Researcher: This site on an IS200/IS605 family transposase from uncultured Draconibacterium sp. mixes positive charges with exposed hydrophobic side chains. How does a nanobody accommodate both?

Target: MSYTRILIHCVWTTKDRKRTILPVIRKELIQHFIEYANAKEIHLLEVNVWENHCHALISLGRNQTIAEIMRMMKGESSHWLNNSGKLPFKFLWQDDYYAVSVSESHMKAVYRYITGQEVHHKKMSWEEELNLFLAKYPNS

Starting nanobody: EVQLVESGGGQVETGGSLRLSCQASGSTFSDYTMAWFRQRPGKEREFVATIFSDGGDTTYGSSVKGRFTISRDNAKSTVYLQMNSLKPEDTAVYYCYADRPGSSSWGQGTQVTVSS

Co-folded model of the target and the binder:
């Protein structure tokens, strides 16, 4: 039996970064991600949802791939959102995602970032937030 | 915690107009996305309109699009709902809602009644 400890910080956005994650469904979408991840044995340590993007911290299982996890999470949630009847438009995620490994020493900082650092809420565009995210992970 | 108080509800004839207001206090209003919901008699609470914290990107429920306009004044910590061409099916309790990651709050609601 192999032991692995692989922490991944994932970020994905709505199609063209449109602000389509409305207040009517934002908290329900968070809960939906949590319930779905649990049902699929995806170890989701933290997830949060903004108006046009999501952050997740995942402990990657030894038989899982990032590509499969992202496909499952994004594909199922878009289907769920479109069948909810709560949005007045068709909901789409952007195809791409960002995923970077997280060291144990950075885990606490990433957790705080995901749970709602006020700095990126007040003064950052998406591009600035993405650059700050990527700057925390010098390998790339 | 943000506190929200709605006002401007009342009775109006079909085809008439009303302007609802929602005053925020107790937190920084400009950090919140604001929305209006309504609960029609015998129905679940439903989405009416959203305006993001910077005043951009408004979205409307399909039953009110083209008739209702959401706006905000961050200097007065107030969000508005201008309701035009009112119909009897717009009769509901209208609720103000404030949302950001980590914080959300409902107002107490204001009654709007549209008579034939």
């Amino acid at each position: 039996m192999s032991y692995t400890r692989i922490l991944i910080h994932c970020v994905w956005t709505t199609k063209d970064r449109k602000r389509t994650i409305l207040p009517v469904i934002r908290k329900e979408l968070i809960q939906h991600f949590i319930e779905y991840a649990n049902a699929k044995e995806i170890h989701l340590l933290e997830v949060n949802v903004w108006e046009n993007h999501c952050h997740a911290l995942i402990s990657l299982g030894r038989n899982q791939t990032i590509a499969e996890i992202m496909r499952m999470m994004k594909g199922e949630s878009s289907h769920w959102l479109n069948n909810s009847g709560k949005l007045p438009f068709k909901f789409l995620w952007q195809d791409d995602y960002y995923a970077v490994s997280v060291s144990e020493s950075h885990m606490k900082a990433v957790y705080r970032y995901i749970t709602g650092q006020e700095v990126h809420h007040k003064k950052m565009s998406w591009e600035e937030e993405l650059n700050l995210f990527l700057a925390k992970y010098p390998n790339s | 915690e943000v506190q929200l108080v709605e006002s401007g509800g009342g009775q109006v004839e079909t085809g008439g107009s009303l302007r609802l207001s929602c005053q925020a206090s107790g937190s920084t209003f400009s950090d919140y996305t604001m929305a209006w919901f309504r609960q029609r008699p015998g129905k679940e609470r439903e989405f009416v309109a959203t305006i993001f914290s910077d005043g951009g990107d408004t979205t409307y429920g399909s039953s009110v699009k083209g008739r209702f306009t959401i706006s905000r004044d961050n200097a007065k910590s107030t969000v508005y709902l201008q309701m035009n061409s009112l119909k009897p099916e717009d009769t509901a309790v209208y609720y103000c809602y404030a949302d950001r990651p980590g914080s959300s709050s409902w107002g107490q609601g204001t009654q709007v009644t549209v008579s034939s």

Modeller: All structures and binding effects here are computed, not measured. Numbering is sequential along each chain, without an antibody scheme. Substitutions are made in the parent, the best nanobody so far.

Researcher: Is Ser30→Glu + Phe52→Asp + Asp57→Pro + Pro101→Ser enhancing, neutral or detrimental?

Modeller: Strongly detrimental, in prediction. No reliable pose emerges. In the parent, Phe52 rests against target Arg19, Leu22 and Glu51, Asp57 pairs with Arg19, and Pro101 meets target Trp50. Any of these could matter.

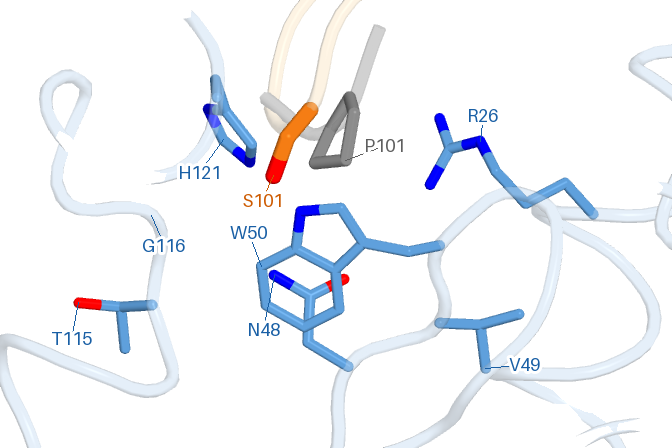
Pro101→Ser overlaid on the parent near target Trp50, with the old side chain gray, the new orange and target residues blue. These views use one predicted model apiece and draw its polar contacts as dashes; the text follows the consensus of the predictions, so the two can differ.

Researcher: Is binding preserved, improved or reduced following Phe52→His + Ser104→Trp?

Modeller: Predicted binding is greatly reduced, with placement uncertain. Histidine is more polar than phenylalanine, and tryptophan removes the hydroxyl that probably hydrogen-bonds to target Lys27.

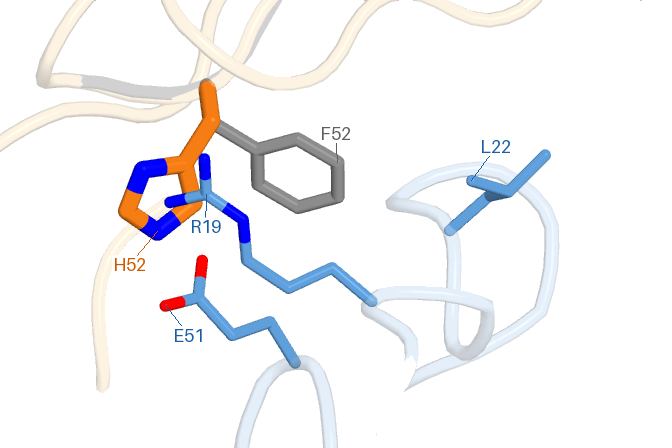
Phe52→His overlaid near target Arg19, Leu22 and Glu51.

Researcher: Is Phe52→Asp + Ser104→Leu an improvement?

Modeller: No, a large predicted regression, without a trustworthy pose. Aspartate may be unwelcome beside target Leu22 and Glu51, while leucine's side chain cannot hydrogen-bond.

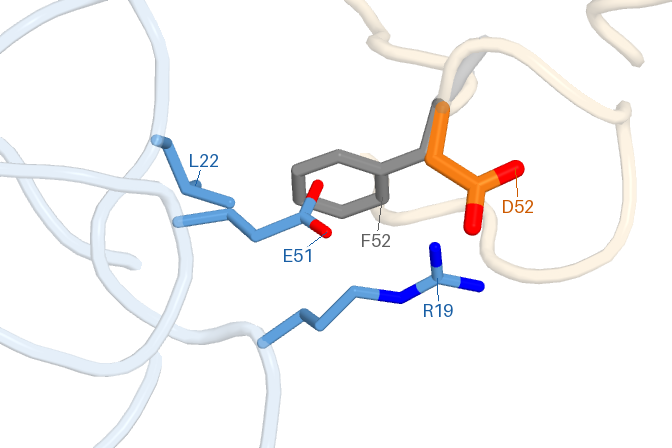
Phe52→Asp overlaid near target Arg19, Leu22 and Glu51.

Researcher: With Arg100→Ser + Pro101→Val, is binding tightened or loosened?

Modeller: Tightened, by the look of the prediction, making this the parent. Ser100 keeps the backbone hydrogen bond to target Arg26. Val101 still meets target Trp50, adding Trp126 and a backbone bond to Asn48, while binder Asp99 also reaches Trp50. Extra packing or less positive charge near Arg26 could be responsible.

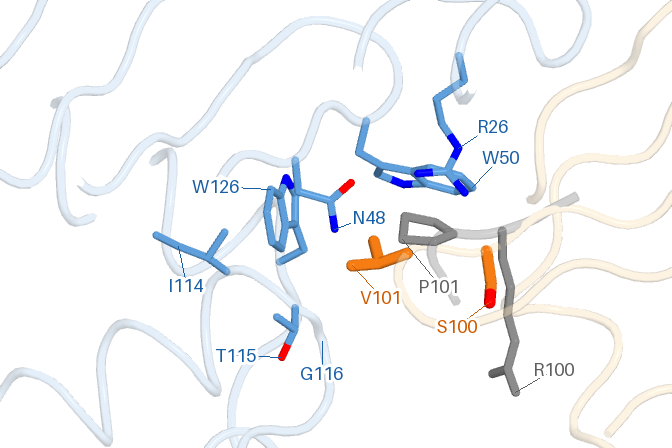
Arg100→Ser + Pro101→Val near target Arg26, Asn48, Trp50 and Trp126.

Researcher: How would you classify Ser30→Glu + Asp54→Glu + Asp57→Pro + Val101→Gly?

Modeller: As highly detrimental to computed affinity. The pose is unresolved, but both acids that pair with target Arg19 change, and glycine has no side chain to offer the target's tryptophans.

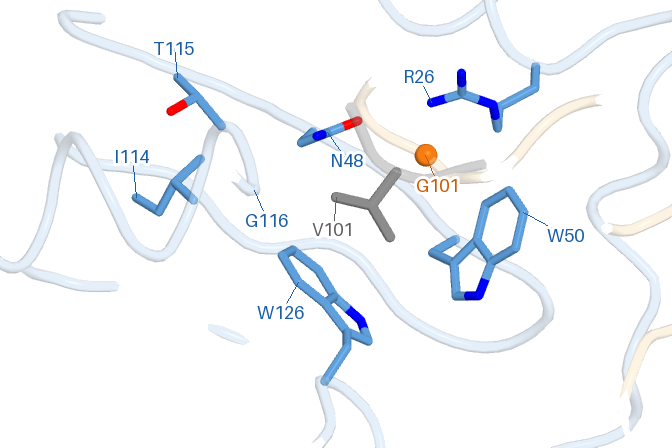
Val101→Gly overlaid near target Trp50 and Trp126.

Researcher: How does binding fare following Thr33→Phe + Asp54→Gln?

Modeller: It is predicted to fall sharply, leaving no dependable pose. Phenylalanine may crowd the space Thr33 occupies against target Pro23 and Trp50, and neutral glutamine cannot form Asp54's salt bridge.

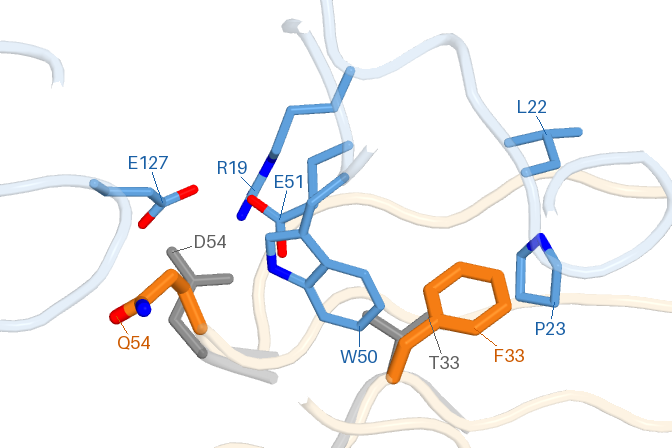
Thr33→Phe + Asp54→Gln overlaid near target Arg19, Pro23 and Trp50.

Researcher: Does Asp57→Glu + Ser100→Gly improve binding?

Modeller: No, modelled binding regresses badly, and the docking is unclear. Glutamate keeps the charge but may be too long to fit against target Arg19; glycine may slacken the backbone that bonds to target Arg26.

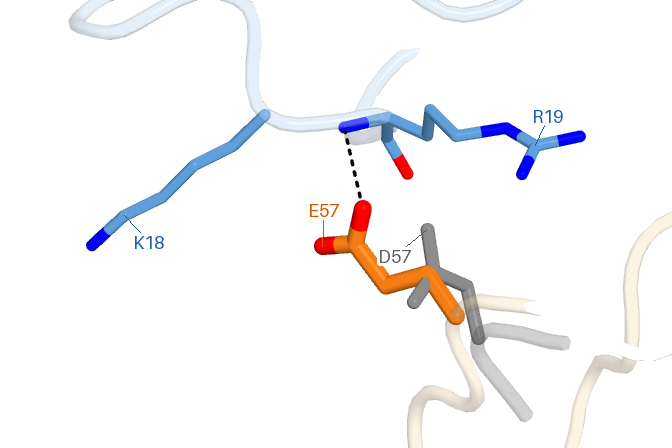
Asp57→Glu near target Lys18 and Arg19.

Researcher: Does Asp54→Leu + Asp99→Phe + Ser100→Gly + Ser104→Arg tighten or loosen binding?

Modeller: It is expected to loosen it greatly. No credible pose remains. The acids pairing with target Arg19 and Arg26 disappear, and the new arginine may repel target Lys27.

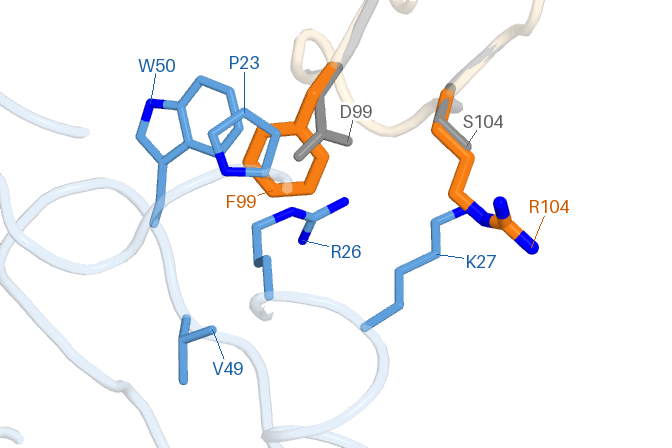
Asp99→Phe + Ser104→Arg overlaid near target Arg26 and Lys27.

Researcher: What is the effect of Asp54→Glu + Gly102→Met?

Modeller: About neutral for predicted affinity, so the parent stays. Glu54 keeps the salt bridge to target Arg19 and adds hydrogen bonds, but approaches negatively charged target Glu127. Met102 reaches target Gln117, while binder Asp99 loses packing and Val101 its backbone bond. Gains and losses may cancel.

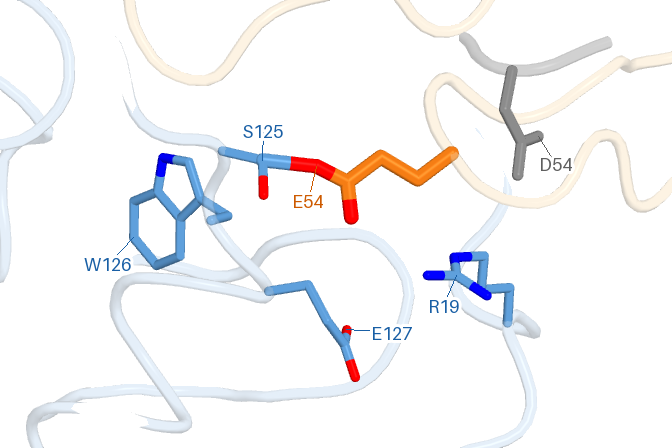
Asp54→Glu near target Arg19, Ser125 and Glu127.

Researcher: Does Thr33→Ile + Phe52→Tyr + Thr59→Gln + Ser104→Pro preserve, improve or reduce binding?

Modeller: It severely reduces predicted binding, with no convincing placement. Three larger side chains may crowd the target surface around Leu22 and Pro23, and proline probably forfeits the bond to target Lys27.

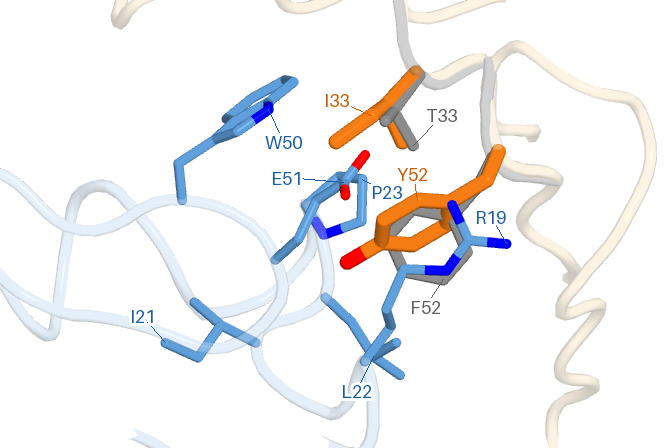
Thr33→Ile + Phe52→Tyr overlaid near target Leu22 and Pro23.

Researcher: Is Thr28→Asp + Gly56→Arg + Val101→Pro + Gly102→Leu an improvement?

Modeller: Yes, a predicted improvement, and it becomes the parent. Where Gly102 only grazes target Thr115, Leu102 lies against target Gln117 and His120. Pro101 keeps both tryptophan contacts, though the bond to target Asn48 goes. Asp28 merely brushes target Lys123, and Arg56 has no consistent partner. Leucine's added packing is a plausible cause, but it is not isolated.

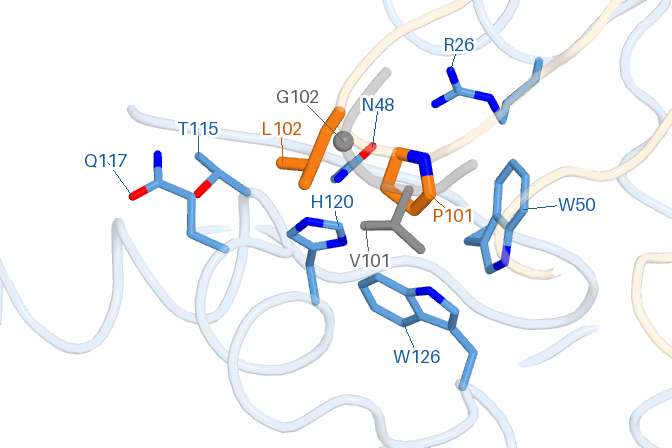
Val101→Pro + Gly102→Leu near target Trp50, Gln117, His120 and Trp126.

Researcher: Is binding tighter or looser with Asp31→Glu + Asp54→Glu + Ser100→Thr + Leu102→Val?

Modeller: Much looser, as modelled. Thr100 keeps its backbone bond and Glu31 makes only glancing contacts, but Glu54 here lacks the salt bridge to target Arg19. The shorter Val102 meets target Gly116 instead of Gln117 and His120. New hydrogen bonds to target Glu51 apparently cannot compensate.

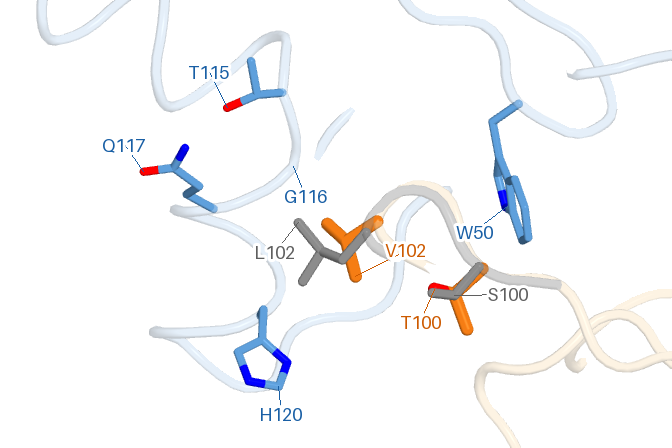
Ser100→Thr + Leu102→Val near target Gly116, Gln117 and His120.

Researcher: Is Phe52→Met + Ser53→Leu enhancing, neutral or detrimental?

Modeller: Very detrimental, by prediction, with no settled pose. Flexible methionine may replace the flat ring poorly, and leucine adds bulk where serine just skims target Arg19.

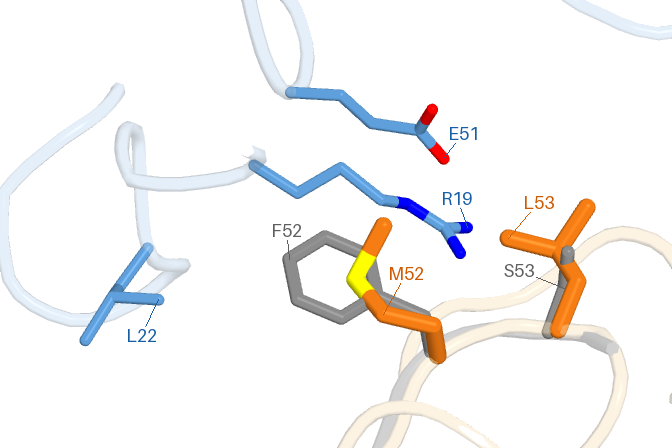
Phe52→Met + Ser53→Leu overlaid near target Arg19, Leu22 and Glu51.

Researcher: What happens to binding following Tyr97→Gly + Asp99→Arg?

Modeller: Computed binding drops steeply, and the arrangement is uncertain. Glycine removes a ring resting on target Pro23, and the charge reversal likely turns attraction to target Arg26 into repulsion.

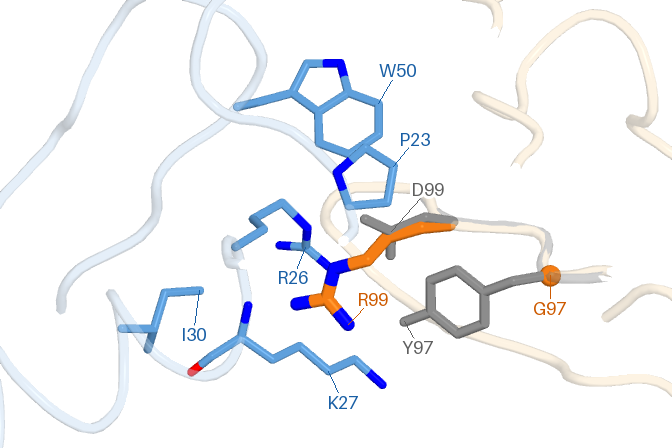
Tyr97→Gly + Asp99→Arg overlaid near target Pro23 and Arg26.

Researcher: Does Asp31→Asn + Thr59→Lys + Ser100→Gly + Ser104→Ala represent an improvement?

Modeller: No, a predicted regression. Lys59 retains target Leu22 and Phe89 but loses Pro88, while Gly100 and Ala104 give up the hydrogen bonds to target Arg26 and Lys27. These losses seem to outweigh gains such as Asn31's backbone bond to target Trp126.

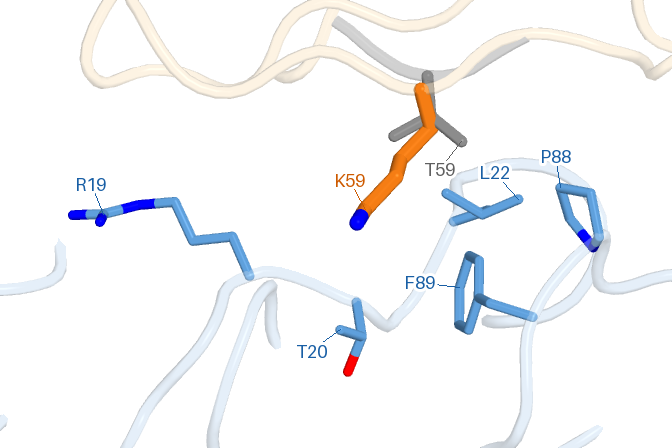
Thr59→Lys near target Leu22, Pro88 and Phe89.

Researcher: Which design is best overall?

Modeller: The predictions favor Thr28→Asp + Gly56→Arg + Arg100→Ser + Gly102→Leu, with Pro101 restored. Confidence in its modelled interface is moderate.

Final nanobody: EVQLVESGGGQVETGGSLRLSCQASGSDFSDYTMAWFRQRPGKEREFVATIFSDGRDTTYGSSVKGRFTISRDNAKSTVYLQMNSLKPEDTAVYYCYADSPLSSSWGQGTQVTVSS

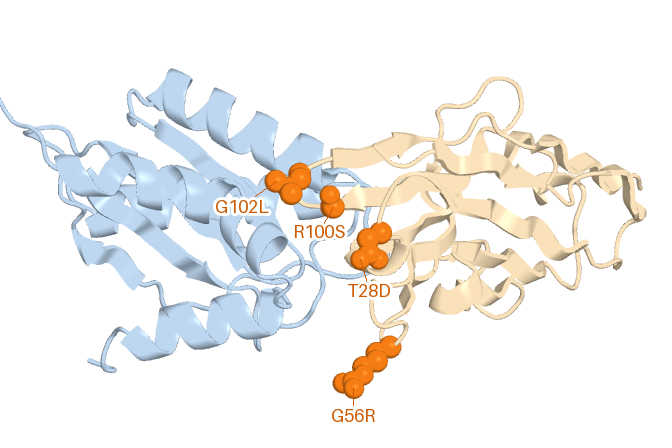
The final complex, with the target pale blue, the binder pale orange and side chains differing from the start as orange spheres.

Researcher: What does this target want from a binder?

Modeller: Substitutions always come in groups here, so individual preferences are inferred. The predictions favor covering target Leu22, Pro23 and Val24 with the binder's aromatic Phe37, Phe47, Phe52 and Tyr97, alongside compact Thr33, Ala35, Thr50 and Thr59. They favor binder aspartates at 54 and 57 for target Arg19 and at 99 for Arg26, plus hydrogen-bonding serines at 100 and 104. Binder position 101 suits proline or valine against the target's tryptophans, and 102 suits leucine, which reaches target Gln117 and His120.

On the binder, the predictions discourage replacing Phe52, enlarging Thr33, removing those acids, putting glycine at 100 or losing Ser104's hydroxyl.